# Recognition of a Fulvivirga response regulator by a nanobody

The target was a response regulator from Fulvivirga, possibly a single domain of the protein.

Target sequence: MKPIILVIEDDEPLGWLIEKVLNNDFNVTIKREGVTAMEWLLEGNIPELILCDFVLPKISGLDFLQNLTKSGVFKEIPVIMYTSHVDEQLKQNCFEAGALEVIEKPFDPPKLIKTINEIIKAENNVKY

Starting nanobody, numbered sequentially along the chain: QVQLQESGGGLVQAGESLRLSCAASGGTSSIRTMGWFRQAPGKEREFVASISLLLGRTYAMDFVKGRFTISRDNSKNTLYLQMNSLKPEDTAVYYCAASENHGRGTSEELYDYWGQGTQVTVSS

Co-folded model of the target and the binder:
């Protein structure tokens, strides 16, 4: 059974592209807002990893991440934040909020898949 | 419940080195980040360094960069802080902390579990 990846991306064409890139290796679920992503989690859906855009409507990706971390129930889910412009302050804010990694878009698809697989493999090793 | 126990503190001269250890026990499979904080007399407890357990990513405050190295034993039950070129300003109680989240954050509220602390005293 393929690992479940939650993608939070409000730009429909980019969301579709990410899904196309990842679907051969993963089961991708896309939500367009942090609130609907959180609702999906609260329904008992637990992804192996979350890929979250920094810029989202209503609440930012950073706000979503902060809420996720405060939840206690979901804070162990690895989160990759992604954004168009990475600087050191943004990276520090993301790491403070609980992000495992911060990446710059546009994605390199093979590198993204490799990174996701490394994280999922490492998570299994930490548990043992 | 996760329990953390620091060791390796003591009295050293300025310029010398010291290695702190933190043994983790209990339900450690939930831990995703470990780190070191310190509290000097009369000061607030402050972040020193952390390590993310998934990929071994580290973060350290500028005031210790190049001097302190955080690491973890391959068994993943012991956290270390190698402290080189110690200064009197490094005198503090050093605390081991652990978190269930993956972030390398500096805020105390991000860390779920805390040790009792070990005293490091650096004389000039």
């Amino acid at each position: 059974m393929k690992p479940i990846i939650l993608v939070i991306e409000d730009d429909e064409p980019l969301g579709w592209l990410i899904e196309k890139v990842l679907n051969n290796d993963f089961n991708v679920t896309i939500k367009r807002e942090g609130v609907t992503a959180m609702e999906w989690l609260l329904e008992g859906n637990i992804p192996e990893l979350i890929l979250c855009d920094f810029v989202l409507p209503k609440i930012s990706g950073l706000d979503f991440l902060q809420n996720l971390t405060k939840s206690g129930v979901f804070k162990e889910i690895p989160v990759i934040m992604y954004t168009s412009h990475v600087d050191e302050q943004l990276k520090q804010n993301c790491f403070e909020a609980g992000a495992l990694e911060v990446i710059e878009k546009p994605f390199d698809p093979p590198k993204l898949i490799k990174t996701i697989n490394e994280i999922i493999k490492a998570e299994n090793n930490v548990k043992y | 419940q996760v329990q953390l126990q620091e060791s390796g503190g003591g009295l050293v001269q300025a310029g010398e080195s010291l290695r702190l250890s933190c043994a983790a026990s209990g339900g450690t499979s939930s831990i995703r980040t470990m780190g070191w904080f310190r509290q000097a007399p009369g000061k607030e407890r402050e972040f020193v360094a952390s390590i993310s357990l998934l990929l071994g990513r580290t973060y350290a405050m500028d005031f210790v960069k190049g001097r302190f190295t955080i690491s973890r034993d391959n068994s993943k039950n012991t956290l270390y802080l190698q402290m080189n070129s110690l200064k009197p300003e490094d005198t503090a109680v050093y605390y081991c902390a652990a978190s269930e989240n993956h972030g390398r954050g500096t805020s105390e509220e991000l860390y779920d579990y805390w040790g009792q602390g070990t005293q490091v005293t650096v004389s000039s």

All structures and binding changes described here were computed by prediction, and none was measured in the laboratory.

## The CDR2 and CDR3 loops

The first trial, L53Y+G105S, was predicted to weaken binding. In the parent sequence, L53 in CDR2 made no lasting contact with the target, and G105 in CDR3 only grazed target F95 and E96. The variant could not be docked with confidence, and those sparse contacts did not explain why.

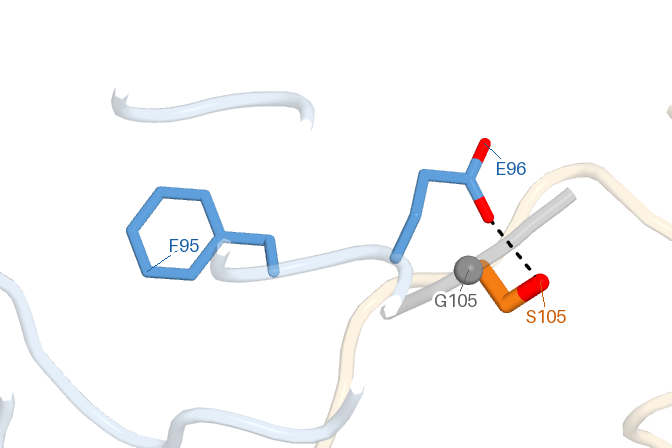
G105S near target F95 and E96, with the old side chain in gray, the new one in orange and target residues in blue. Dashes in these pictures mark polar contacts in a single prediction; the text follows the consensus of the predictions, so the two can differ.

L55Y+G103M was predicted to destabilize the complex severely. L55 had rested against the helical target residue I119, while G103 had formed a main-chain hydrogen bond with target G98. No reliable binding geometry emerged. Both substitutions added bulk at points of contact, so either could have caused crowding.

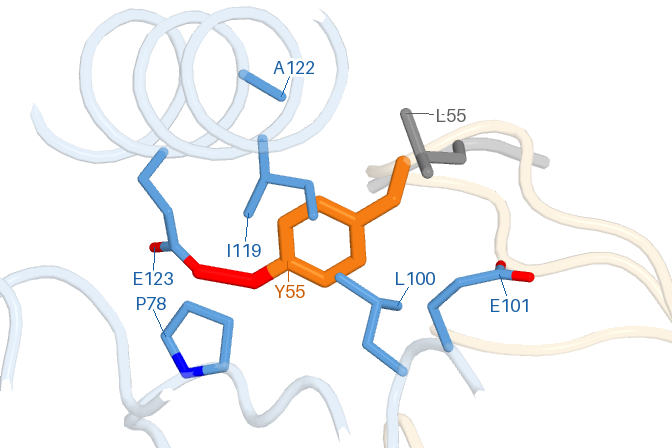
L55Y with target L100, E101 and I119 among the surrounding residues.

For L53F+R104K, the prediction was weaker binding. R104 in CDR3 had lain against target F95, shared a main-chain hydrogen bond with it and bonded to the backbone of target L100. Lysine keeps the positive charge but lacks arginine's flat guanidinium group. However, the variant's placement was uncertain, and the ring added at the noncontacting position 53 could equally have been responsible.

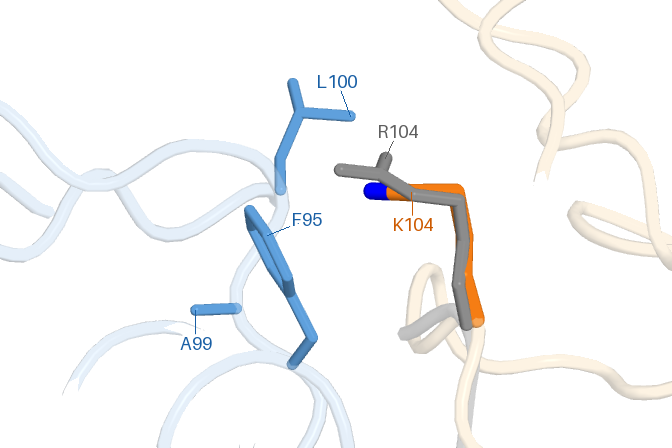
R104K beside target F95, A99 and L100.

L54M, tested alone, was predicted to destabilize the complex. The CDR2 leucine had packed against target A122 and E123, at the end of a helix, and V126 just beyond. Methionine is also hydrophobic, yet it gave no dependable model of the complex, suggesting that this patch suited a compact, branched side chain better than a long, flexible one.

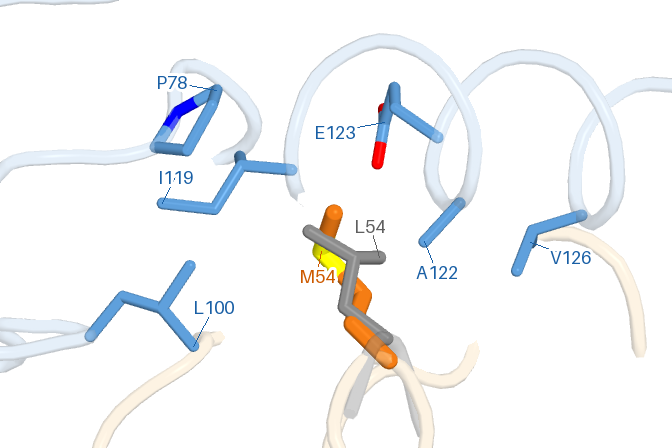
L54M among target residues including A122, E123 and V126.

## CDR3 along target F95 to G98

The next trial, G105F+S107K, was predicted to weaken binding. The new phenylalanine packed on target E96 and G98, where glycine had made little contact. But S107 had hydrogen-bonded to E96 through both its backbone and its hydroxyl, and lysine scarcely reached that glutamate despite its complementary charge. Binder H102 and R104 also lost contacts with target L100, as did binder L110 with E96. The added packing apparently did not repay these losses.

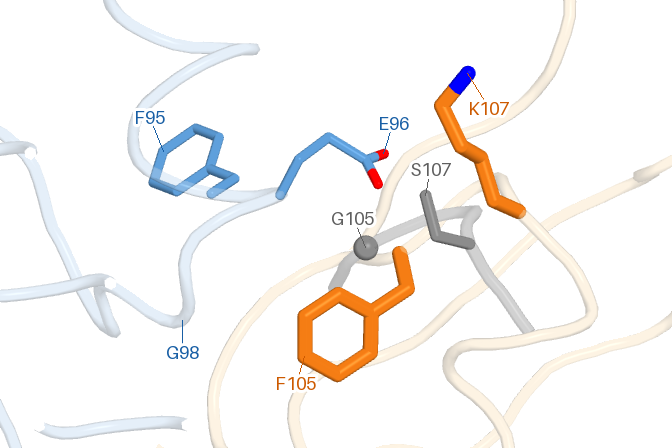
G105F+S107K alongside target F95, E96 and G98.

A large loss of stability was predicted for G103V alone. The glycine had been hydrogen-bonded, backbone to backbone, to target G98, and with valine the nanobody found no convincing placement. Glycine permits close approach and backbone angles that other residues disfavor. Either property may have mattered here, which would also fit the earlier result with methionine.

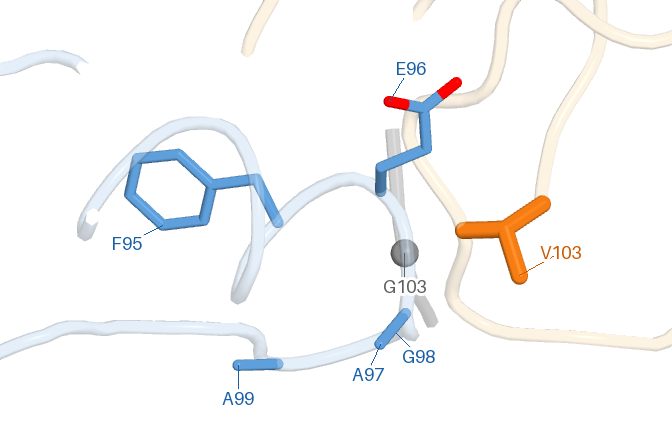
G103V beside the target segment from F95 to A99.

## Position 54 and the target helix around A122

L54Q+D112S was predicted to weaken binding sharply. It put a polar amide where leucine had covered target A122, E123 and V126, and removed the CDR3 aspartate that formed a salt bridge with target K75. Either loss was a plausible cause, and the modelled complex was too uncertain to distinguish them.

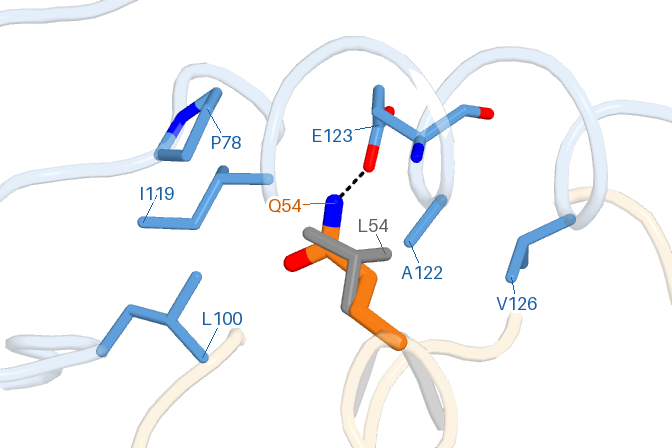
L54Q near target I119, A122, E123 and V126.

With L54Y+L55K, the complex was predicted to become much less stable. The two leucines had presented a nonpolar surface to the target stretch from I119 to V126. A bulky ring and a charged side chain probably matched it poorly, although no trustworthy structure showed how they would sit.

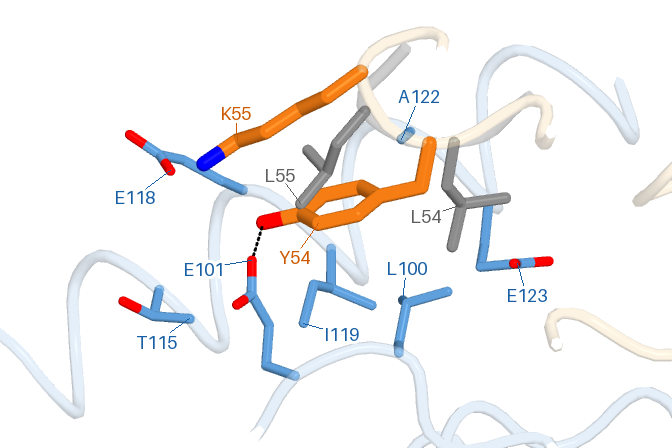
L54Y+L55K facing target residues including L100, I119, A122 and E123.

The trial of L54I+L110E ended in a steep predicted drop in affinity. Isoleucine retained the size and hydrophobicity of the leucine facing target A122. In CDR3, however, glutamate replaced a leucine that had packed against target E96, potentially bringing two negative charges together. Repulsion was a reasonable explanation, but the variant had no well-defined binding mode and neither substitution was isolated.

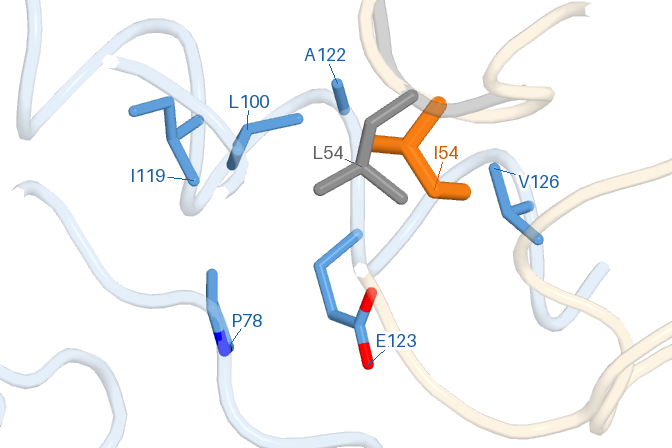
L54I, laid onto the parent's pose, near target A122, E123 and V126.

## CDR3 at the target's K75 loop and nearby helices

E100R+R104V was predicted to stabilize the complex, and it became the parent sequence. Binder E100 had simply packed on target K75. Arginine packed on both K75 and E76 and hydrogen-bonded to the backbone of target G72, so its reach may have outweighed the like charge of K75. Valine at 104 gave up arginine's bonds and only brushed target Q92, F95 and E96.

Elsewhere, binder R57 gained packing on target F95, and binder N101 bonded to the K75 backbone. Binder H102 and L110 lost their packing on target E76 and E96, respectively. The gain could be assigned only to the two substitutions together.

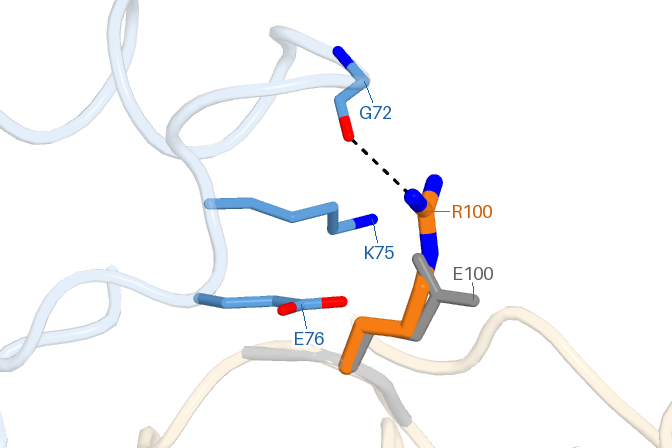
E100R with target G72, K75 and E76.

On this new parent, N101I+G103D was predicted to destabilize the complex greatly. N101 had hydrogen-bonded to target T69 and the K75 backbone, and isoleucine has no polar side-chain group to offer. G103 now only skimmed target F95, G98 and A99, but aspartate might still have crowded or distorted the loop. No credible docking was obtained, as with the other replacements of this glycine.

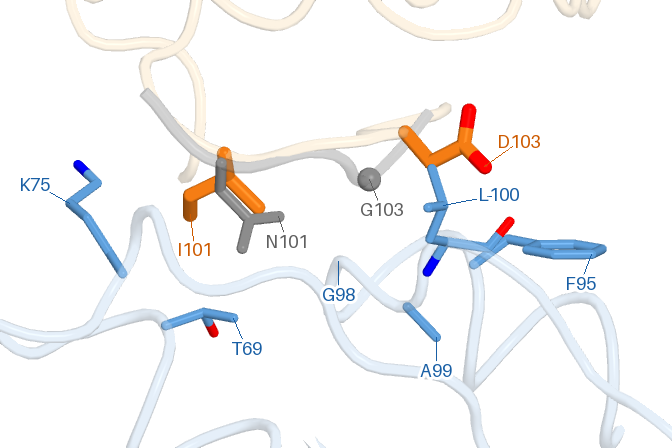
N101I+G103D with target T69, K75, F95, G98, A99 and L100.

Much weaker binding was predicted for L54H+T106I. In this parent, L54 lay against target L100, A122 and E123, while T106 in CDR3 made only glancing contact with target E96. A polar ring may have suited the leucine's site poorly, but the complex was not reliably modelled and a cost from T106I could not be excluded.

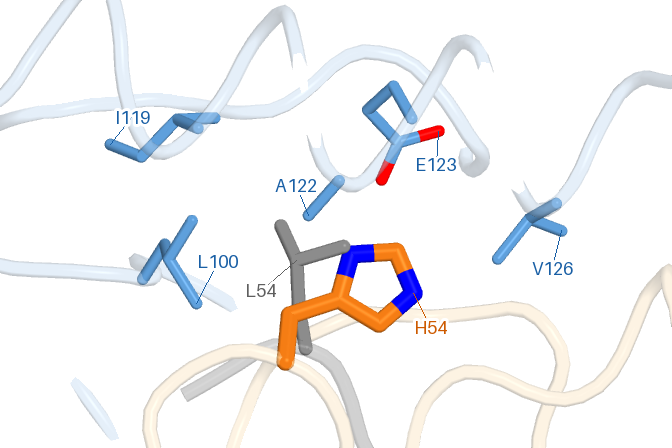
L54H near target L100, A122 and E123.

## CDR2 and CDR1 along target L100 and the C-terminal tail

S52E+L54I was predicted to strengthen binding and was carried forward. Serine in CDR2 had hardly reached target L100, whereas the longer glutamate packed against it, presumably through its methylene groups. Isoleucine kept leucine's contacts with target L100, A122 and E123. The gain came despite the loss of two hydrogen bonds, from binder N101 to target T69 and from binder H102 to the backbone of target E76. Isoleucine was therefore acceptable here, which cast further suspicion on L110E in the earlier pairing, although the parents differed.

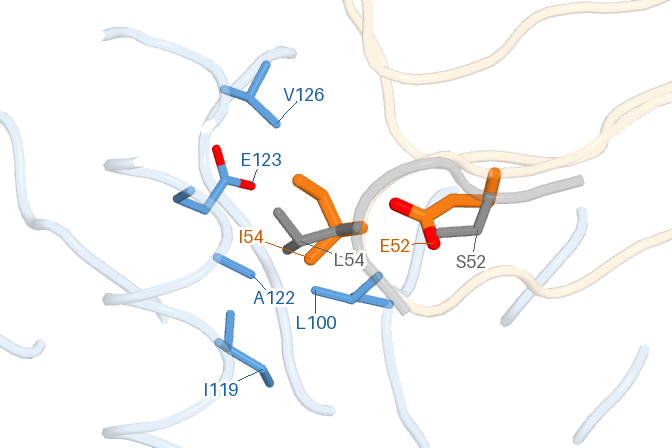
S52E+L54I with target L100, I119, A122, E123 and V126.

S29G+E52D was predicted to cause a major loss of stability. S29 in CDR1 had packed on target V126 and K127, and E52 on target L100. Both substitutions shortened a contacting side chain, and the nanobody's position became uncertain. Aspartate preserved the charge at 52, so any contribution from that position probably reflected reach or shape.

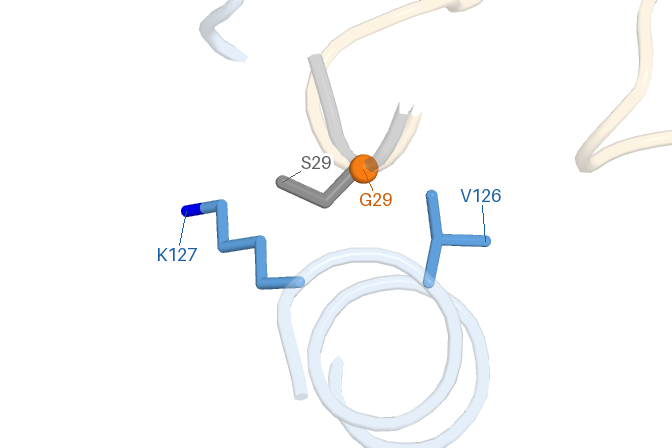
S29G, laid onto the parent's pose, beside target V126 and K127.

M34V alone was predicted to strengthen binding greatly, and it was kept. The CDR1 methionine had made no persistent target contact, but valine packed against Y128, the target's terminal residue. Binder A24 and I31 also gained packing on this tyrosine, and the backbone of binder C22 hydrogen-bonded to it. The smaller side chain seemed to have opened room for the ring. Positions 22, 24 and 34 normally belong to a nanobody's core, so this unusual arrangement would particularly need experimental confirmation.

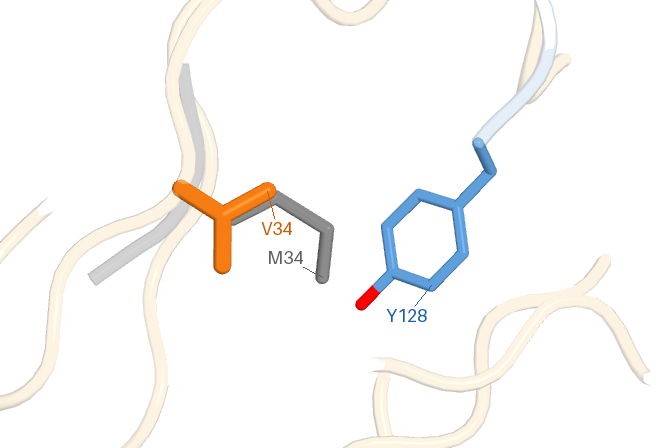
M34V next to target Y128.

## The assembled interface

The best design overall combined M34V, S52E, L54I, E100R and R104V. Its interface was modelled with confidence, and it was predicted to bind far more strongly than the starting nanobody.

Final sequence: QVQLQESGGGLVQAGESLRLSCAASGGTSSIRTVGWFRQAPGKEREFVASIELILGRTYAMDFVKGRFTISRDNSKNTLYLQMNSLKPEDTAVYYCAASRNHGVGTSEELYDYWGQGTQVTVSS

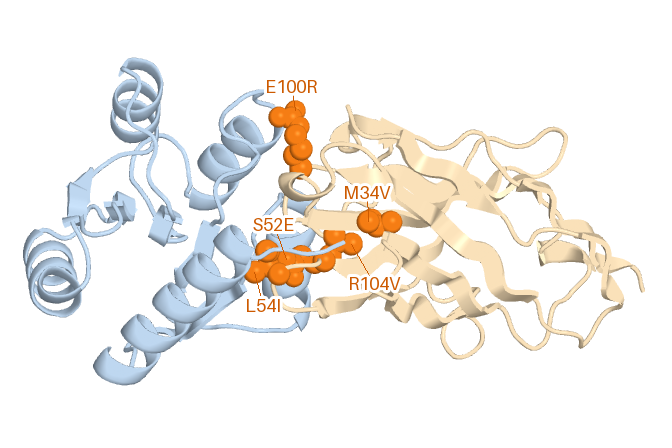
The final complex, with the target in pale blue, the binder in pale orange and side chains that differ from the start as orange spheres.

## What the predictions favored

At the target's tail, the predictions favored a small hydrophobic residue at binder position 34, with A24, I31, L53 and L79 also enclosing Y128. Around target L100 and the helix bearing A122, they favored branched aliphatic residues at binder positions 54 and 55 and a side chain as long as glutamate at 52. Salt bridges from binder R32 to target E123 and from binder R57 to target E101 flanked this patch.

In CDR3, the favored design placed a long hydrogen-bond donor, R100, near target G72 and E76, with polar N101 and acidic D112 engaging target K75. H102 packed on target P78 and L100. Position 103 stayed glycine, and valine sufficed at 104, where the final model again showed a main-chain bond to target F95.

The clearest substitutions to avoid were a side chain at 103 and methionine at 54. On the weaker evidence of paired substitutions, the predictions also disfavored aromatic or polar residues at 53 to 55, shorter residues at 29 and 52, an acid at 110, and loss of the polar groups of N101, S107 or D112.